Client: The target is UPF0102 protein Gura_3756 from Geotalea uraniireducens: MRSEDRADNKSLGEQGEAIAVCYLKGRKYAIVERNFRCKCGEVDIIARDGKTIVFVEVKTRRNEACGPPQASVTPFKQRQISKAALTWLAKKMLLDAPARFDVVAILQRDHAVPEIEHIKDAFELAY

The starting design is an 87-residue minibinder: MSEEEKRRLRERVKRLGRRALSLYKLIISDYKDDEEALRKARRWYREVRREVRRKMRAGGPSEEIIEVFKRKFREYARMFQKFLASQ

Folding the sequences together gives this model.
């Protein structure tokens, strides 16, 4: 069984997350944790940009023909990410640390280099 | 202190205030079946508001207010540890 066959079974989101991690590392972010989940929500990537904790939502698209989704995170998703971020900060005793919410949007067309848009401070604590 | 430092201090107080409100709402919305957690969250947030307001009236945004938030956040984490650990 070839790894390409297993990669075809991986979600586009998992592929996009790996791209986002490489992108962030190239921009000197430290990756602290991936796929943090709690009762209240989840966060794709937790990183550090200097002293700032950065909670990253990764949005991945294969093509634009499905209509351009809004680049923004829906209010419902913002609340879910915010809840998970607060839970994580509390567990780490970092509730007073500077923090922000970023989006990394990835367009991965077949046979093309992924197009990446990094939106810093994409939304404020939504909860 | 400089005007820029005063501005950064005001913004930090606002951010920590929003964070405290969000922490309160988290317990109220997602742990609502735990009556003891609800009572503790309500008391905790009342105290945050009272202490911050008192210091705001006394001298506006200040490092003393930042220290109030830091202390209250430590209290929050300890008080609600069982909910955070069980997730």
């Amino acid at each position: 069984m070839r790894s390409e066959d297993r990669a075809d079974n991986k979600s586009l989101g998992e592929q996009g997350e790996a791209i986002a991690v490489c992108y962030l590392k190239g921009r000197k972010y430290a990756i602290v944790e991936r796929n943090f989940r709690c009762k209240c929500g989840e966060v794709d990537i937790i990183a550090r940009d200097g002293k700032t904790i950065v909670f990253v939502e990764v949005k991945t698209r294969r093509n634009e023909a499905c209509g351009p989704p809004q680049a923004s995170v829906t209010p419902f998703k913002q609340r879910q990410i915010s809840k998970a971020a607060l839970t994580w900060l509390a567990k780490k005793m970092l509730l007073d640390a500077p923090a922000r919410f970023d989006v990394v949007a990835i367009l991965q067309r077949d046979h093309a280099v992924p197009e990446i848009e990094h939106i810093k401070d994409a939304f404020e604590l939504a909860y | 202190m400089s005007e820029e430092e005063k501005r950064r201090l005001r913004e930090r107080v606002k951010r920590l205030g929003r964070r405290a409100l969000s922490l309160y709402k988290l317990i109220i919305s997602d742990y609502k079946d735990d009556e003891e957690a609800l009572r503790k969250a309500r008391r905790w947030y009342r105290e945050v508001r009272r202490e911050v307001r008192r210091k705001m009236r006394a001298g506006g945004p200040s490092e003393e207010i930042i220290e109030v938030f830091k202390r209250k956040f430590r209290e929050y984490a300890r008080m609600f540890q069982k909910f955070l650990a069980s997730q």

What does the site look like?

Consultant: It has a hydrophobic patch of target L86, M93, L95 and L125, along with target loops carrying K39 and C40, D96 and A97, and Y127. The binder meets it mainly through helices 1 and 3. All structures and binding effects here are computed, and would need experiments to confirm them. Residues are the binder's unless marked as the target's.

Client: What does R18->K do?

Consultant: It is predicted to be slightly advantageous, and becomes the reference, the design that new variants build on and are compared with. Both side chains are positive and only graze target E124 and L125 from helix 1, so the contacts don't explain the gain.

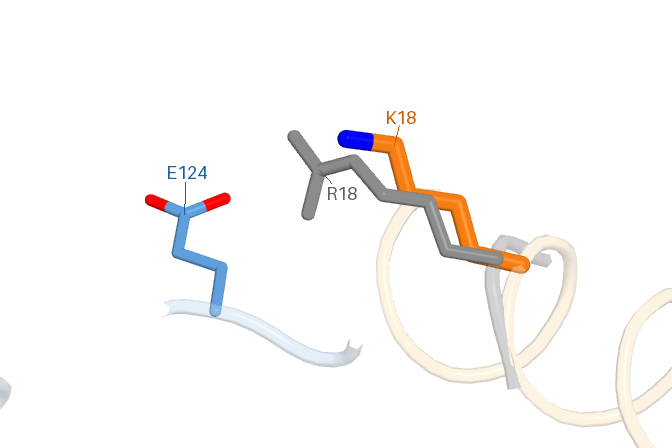
R18->K beside target E124, with the old side chain gray, the new one orange and target residues blue. Only one of the repeated predictions is pictured each time, with dashes for its possible hydrogen bonds; the discussion ignores those that don't recur across predictions.

Client: And F73->L, in helix 3?

Consultant: The predicted effect is strongly negative. F73 lies against target L95 and D96, whereas leucine reaches only the first, and hydrogen bonds to target Y127 and K39 disappear elsewhere. The broad ring probably helps seat the helix.

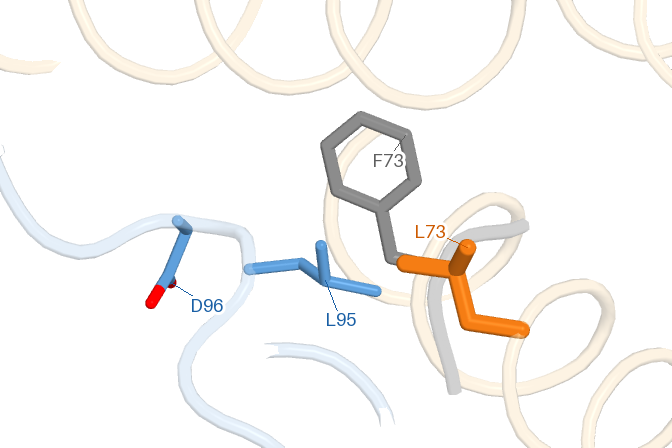
F73->L with target L95 and D96.

Client: How does D30->N fare?

Consultant: The predicted effect is slightly positive, and it is carried forward. D30, in helix 1, forms a salt bridge with target K83 and also contacts target K39 and C40; neutral N30 has no lasting partner. A new backbone hydrogen bond between Q87 and target K39 may help compensate.

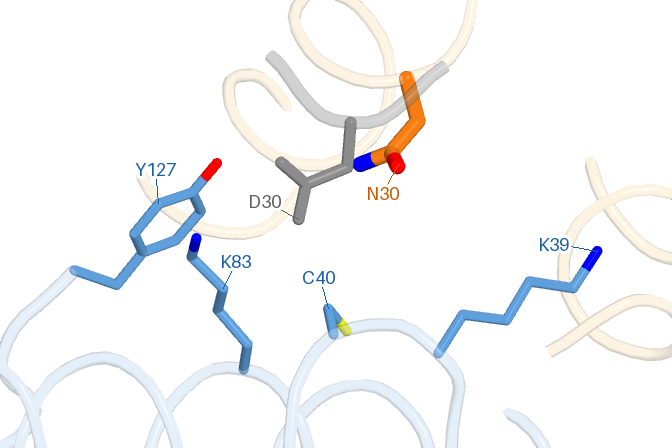
D30->N with target K39, C40, K83 and Y127.

Client: What about R19->V, K25->Y and E35->R together?

Consultant: This step is predicted to be damaging. In helix 1, R19 rests on target L86 and L95 and hydrogen-bonds to the backbone of target L95 and A97. Valine's side chain cannot make those bonds and touches target L125 instead. Y25 stays against target Y127 without K25's backbone hydrogen bond, while position 35, in helix 2, remains off the interface.

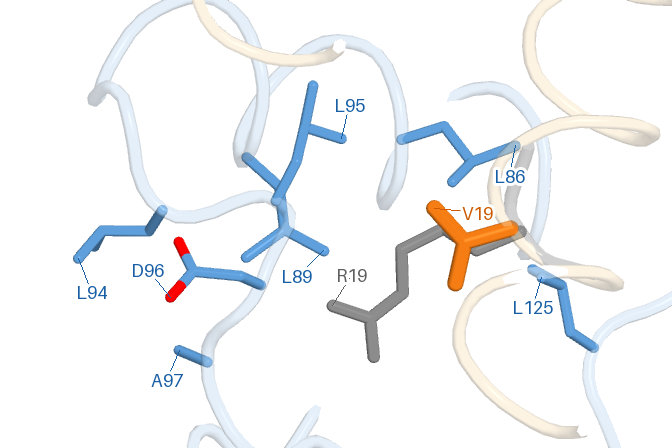
R19->V with target L86, L95, A97 and L125.

Client: And R19->W, S22->L and K25->E?

Consultant: That combination is predicted to be severely damaging. W19 trades arginine's hydrogen bonds for contact with a cluster of target leucines. L22 touches more of the target than serine but loses its bond to the backbone of target Y127, and E25 lets go of that residue altogether. The added bulk may crowd helix 1, though no substitution is isolated.

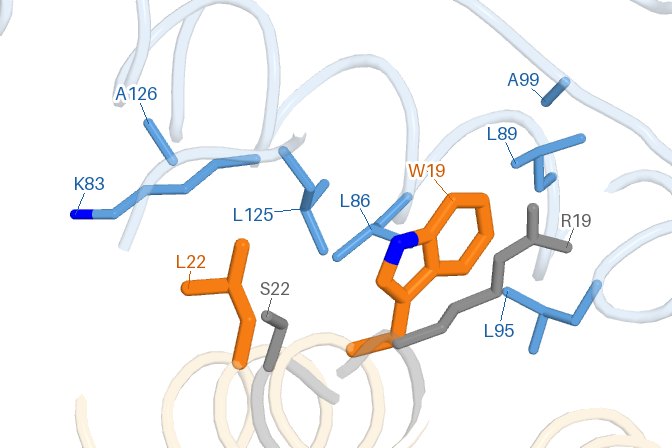
R19->W and S22->L with target K83, L86, L89, L95 and L125.

Client: What happens with R19->I, S22->A and K25->Y?

Consultant: The predicted effect is negative. I19 only brushes the target's leucines, while A22 and Y25 keep their neighbours but lose their hydrogen bonds to target Y127. New contacts from R12, R15 and L16 to target D96 and A97 apparently don't make up the difference.

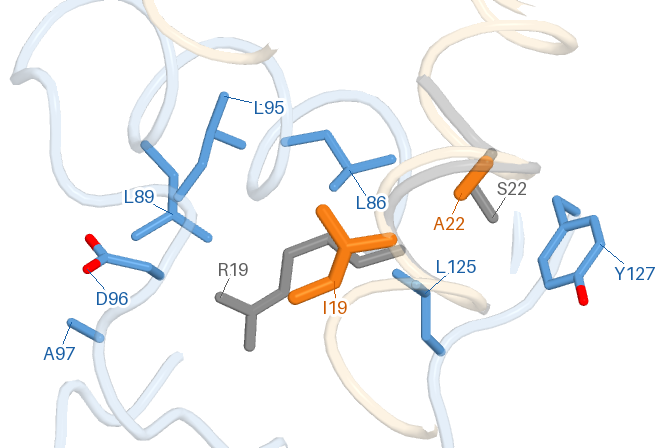
R19->I and S22->A with target L86, L95, A97, L125 and Y127.

Client: What about A77->F, in helix 3?

Consultant: It is predicted to be highly damaging. A77 sits against target M93; phenylalanine meets target K91 instead, and the binder shifts, taking R19 and L23 off target L86. There seems to be too little room for a ring.

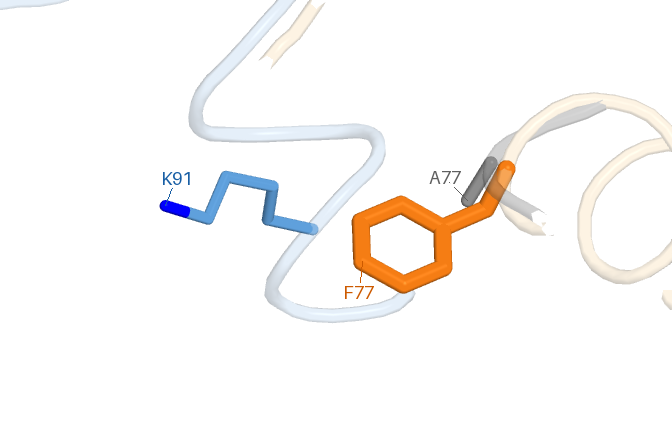
A77->F near target K91, with the old binder laid onto the new pose.

Client: And R19->V by itself?

Consultant: The predicted effect is negative. Valine still touches target L86, and its backbone bonds to target Y127, but the bonds to target L95 and A97 go. S22 and K25 also lose theirs to target Y127. In this reference, arginine appears to hold a wider polar network together.

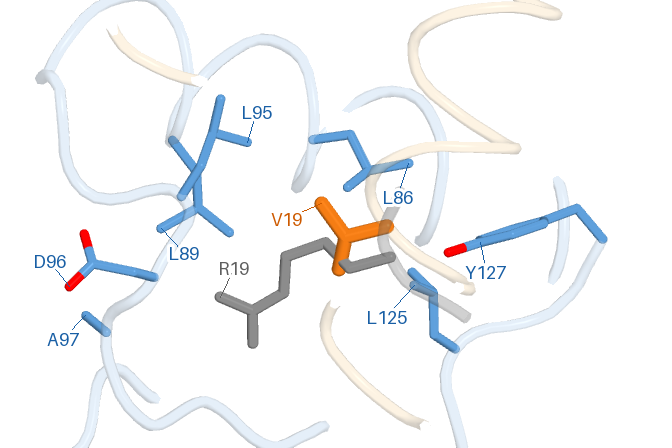
R19->V with target L86, L95, A97 and Y127.

Client: How does K70->N compare?

Consultant: It is predicted to be damaging. Either residue touches target D96 from helix 3, but asparagine removes a positive charge beside that acid, which may be the cost. R19 also slips off target L86 and L95.

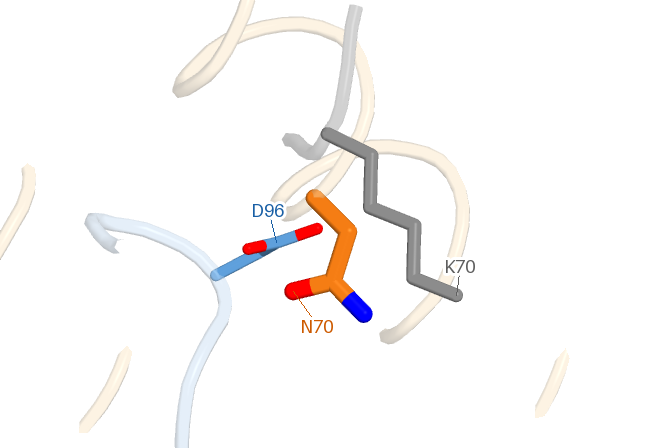
K70->N beside target D96.

Client: What does L26->F do?

Consultant: It is predicted to be tolerated, with no real change, so the reference keeps leucine. This helix 1 position holds on to target K83 and exchanges target Y127 for target L86. Gains and losses elsewhere seem to balance.

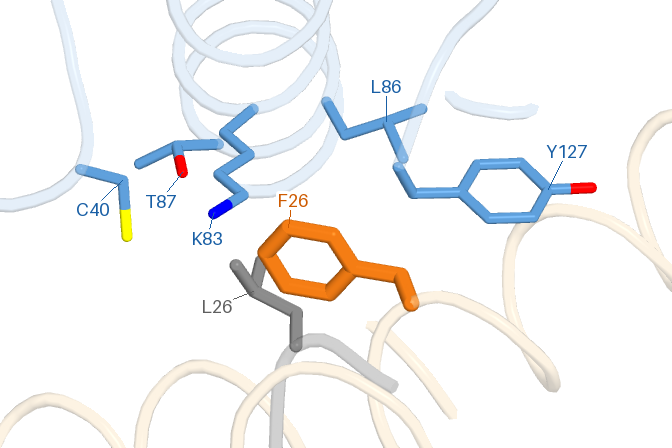
L26->F with target C40, K83, L86 and Y127.

Client: And R7->E, S22->L and F73->A?

Consultant: Together they have a strongly negative predicted effect. Position 7 has no stable contact either way. L22 adds contact with target L86 but gives up serine's hydrogen bond, and A73 no longer reaches target D96. That echoes F73->L, although the blame cannot be divided here.

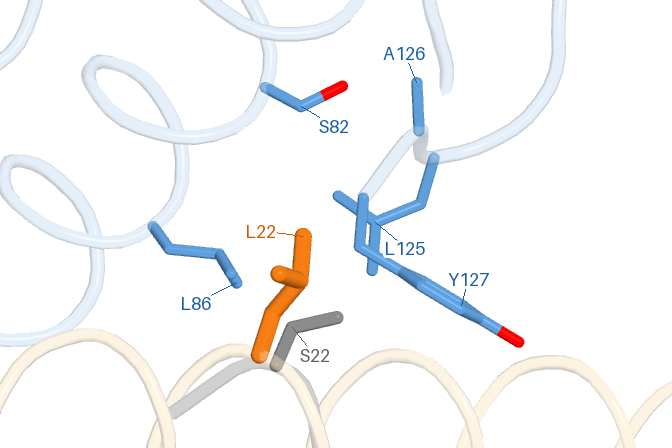
S22->L with target S82, L86, L125 and Y127.

Client: What about K70->R?

Consultant: The predicted effect is neutral, and K70 stays. Arginine keeps the contact with target D96 and adds a salt bridge, without net benefit. Taken with K70->N, this suggests that positive charge matters more than which residue supplies it.

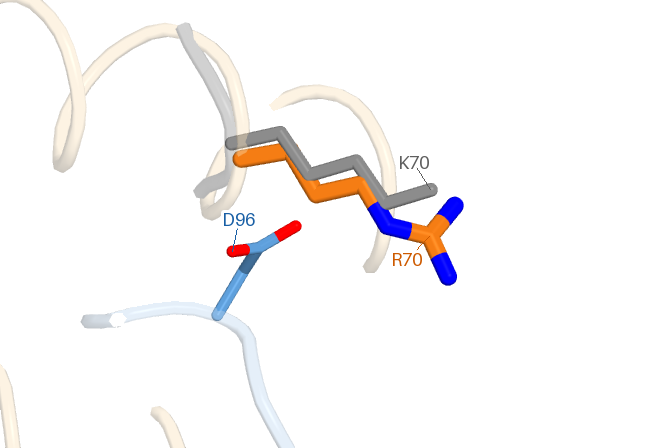
K70->R beside target D96.

Client: How do R12->K, S22->G and N30->F fare?

Consultant: The step is predicted to be slightly advantageous, and all three enter the reference. F30 lies against target K39 and C40, where asparagine had no steady contact. G22 gives up serine's hydrogen bond and only skims target L86 and Y127, while L21 gains contact with the latter. K12, like arginine, hardly reaches target D96. The ring's new contacts may help, but no substitution can be credited alone.

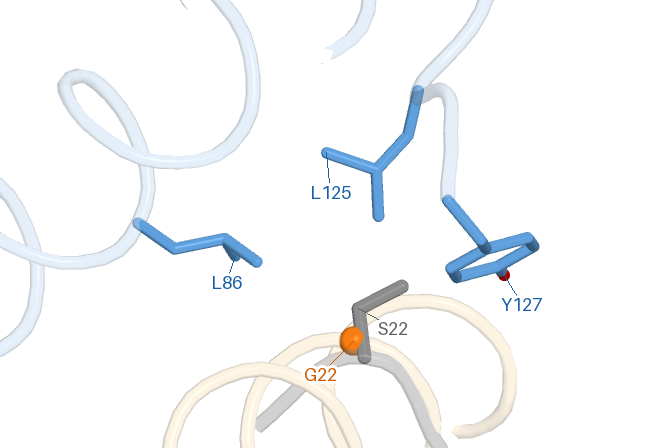
S22->G with target L86, L125 and Y127.

Client: And R19->V, K25->Y and F80->N?

Consultant: The predicted effect is positive, making this the new reference. V19 sits against target L95, replacing arginine's contact with target L86 and its bonds to the target backbone. Y25 lies against target Y127, as lysine does. Position 80, in helix 3, has no steady target contact before or after.

Client: How does that square with the earlier step containing R19->V and K25->Y?

Consultant: The reference now carries K12, G22 and F30, and the third substitution differs. Perhaps glycine lets helix 1 settle in a way that suits a short valine, or N80 acts indirectly. The contacts don't settle it.

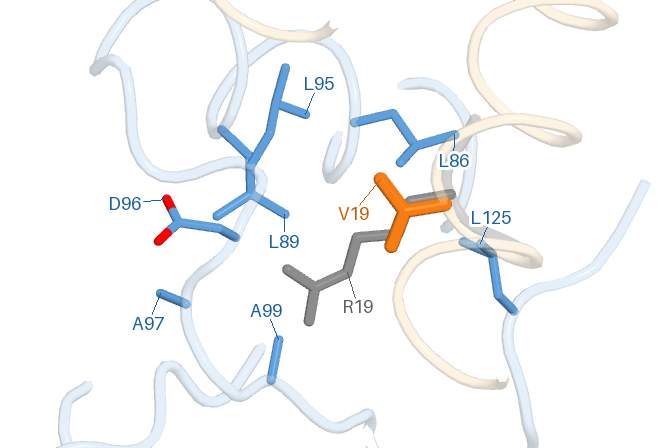
R19->V with target L86, L89, L95, A97 and L125.

Client: What does G22->I do?

Consultant: It is predicted to be severely damaging. Where glycine hardly touches anything, isoleucine meets target K83, L86, L125 and Y127. However, R15 loses its hydrogen bond to target A97, L16 leaves target D96, and K18 loses its salt bridge with target E124. The branched side chain probably acts as a wedge, gaining local contacts at the expense of the rest of the helix.

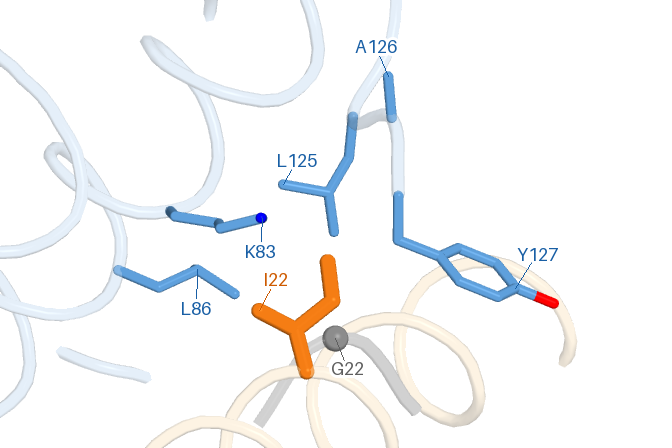
G22->I with target K83, L86, L125 and Y127.

Client: What about R15->F, L21->V and F83->M?

Consultant: Their predicted effect is negative. In helix 1, R15 bonds to the backbone of target A97 and leans on target P98, while phenylalanine, lacking a side-chain donor, only touches target A99. V21 still reaches target Y127. In helix 3, M83 loses the ring's contact with target C40, as do L26 and F30, so either region could be responsible.

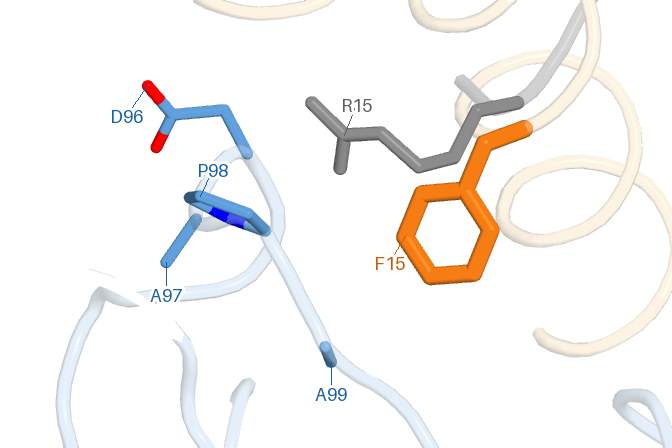
R15->F with target D96, A97, P98 and A99.

Client: And E36->R?

Consultant: This substitution is predicted to be tolerated, with no clear difference, and is not carried forward. Neither residue engages the target from helix 2, which probably explains why reversing the charge matters so little.

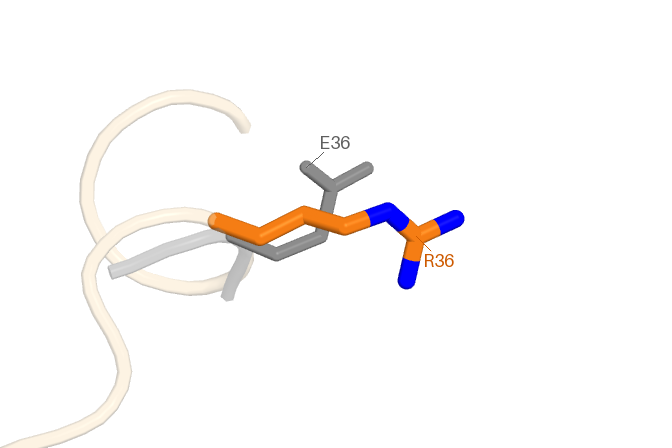
E36->R, with no target residue close enough to draw.

Client: What happens with G22->M, F83->V and Q87->T?

Consultant: The predicted effect is strongly negative. M22 reaches target L125, A126 and Y127, while K18 loses its bond to that tyrosine and L21 its contact. V83 falls short of target C40. At the binder's tail, T87 still hydrogen-bonds to target K39 but touches target C38 in place of target T87. Bulk at position 22 is a plausible cause, given G22->I, though the others may contribute.

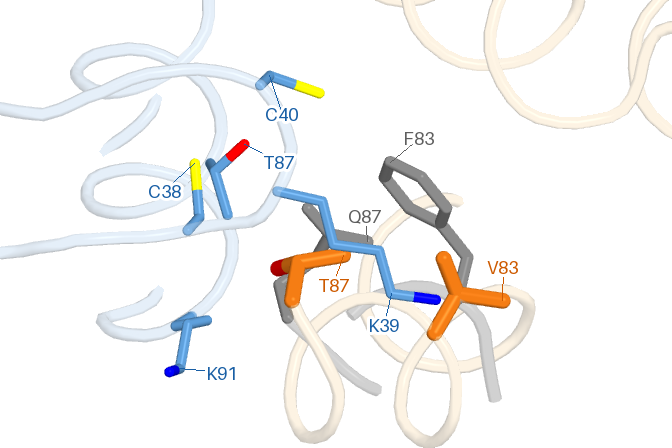
Q87->T and F83->V with target C38, K39, C40 and T87.

Client: How do L26->M, F73->K and S86->Y fare?

Consultant: They are predicted to be highly damaging. In the reference, L26 touches target C40 and K83, F73 covers target L95 and D96, and the backbone of S86, in helix 3, bonds to target K39. The variant cannot be placed reliably, so its contacts are unknown. Putting a charge in place of the ring at 73 is one possible cause.

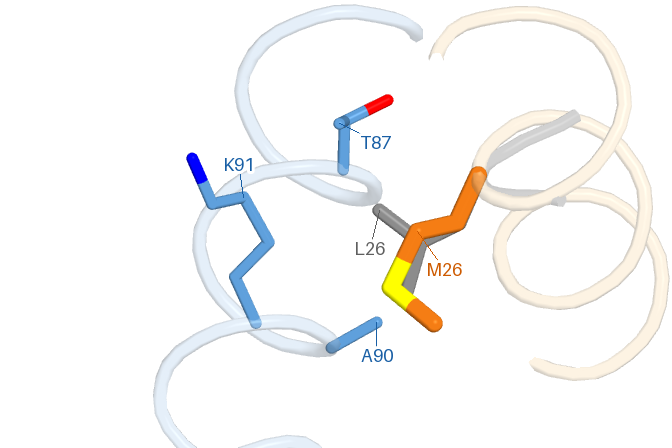
L26->M with target T87, A90 and K91, the old binder laid onto the new pose.

Client: Which design comes out best overall?

Consultant: The reference reached with R19->V, K25->Y and F80->N: MSEEEKRRLREKVKRLGKVALGLYYLIISFYKDDEEALRKARRWYREVRREVRRKMRAGGPSEEIIEVFKRKFREYARMNQKFLASQ

Relative to the start, it also carries R12->K, R18->K, S22->G and D30->F. It is predicted to be far better than the starting design, and its interface is modelled with confidence.

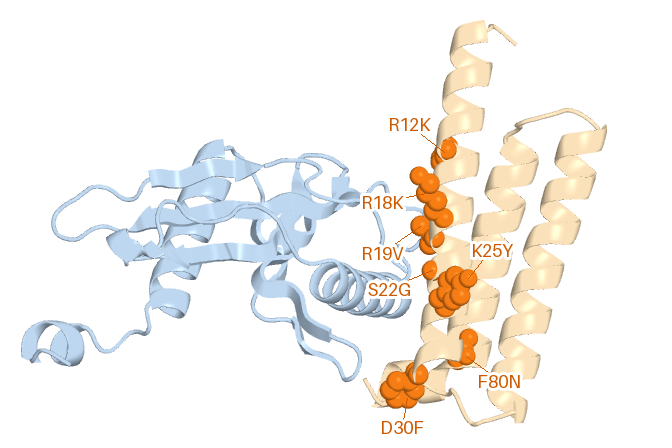
The final complex, with the target pale blue, the binder pale orange and side chains that differ from the start as orange spheres.

Client: So what does this target want from a binder?

Consultant: The predictions favor a largely hydrophobic face on helix 1: V19 and L23 at target L95, L23 also at target L86, L21 and Y25 against target Y127, and L26 and F30 around target C40. Polar contacts border it, with R15 bonding to the backbone of target A97 and K18 pairing with target E124. Position 22 should stay very small. Position 19 depends on context: arginine is preferred alongside S22, and valine comes out ahead only in a combination that includes G22.

On helix 3, they favor a positive residue at 70 beside target D96, an aromatic ring at 73 over target L95, and a small residue at 77 against target M93. F83 and the tail cover target C40 and K39, though their value is never isolated. The substitutions to avoid, by these predictions, are those that add bulk at 22 or 77, shrink the side chain at 73, or remove the charge at 70.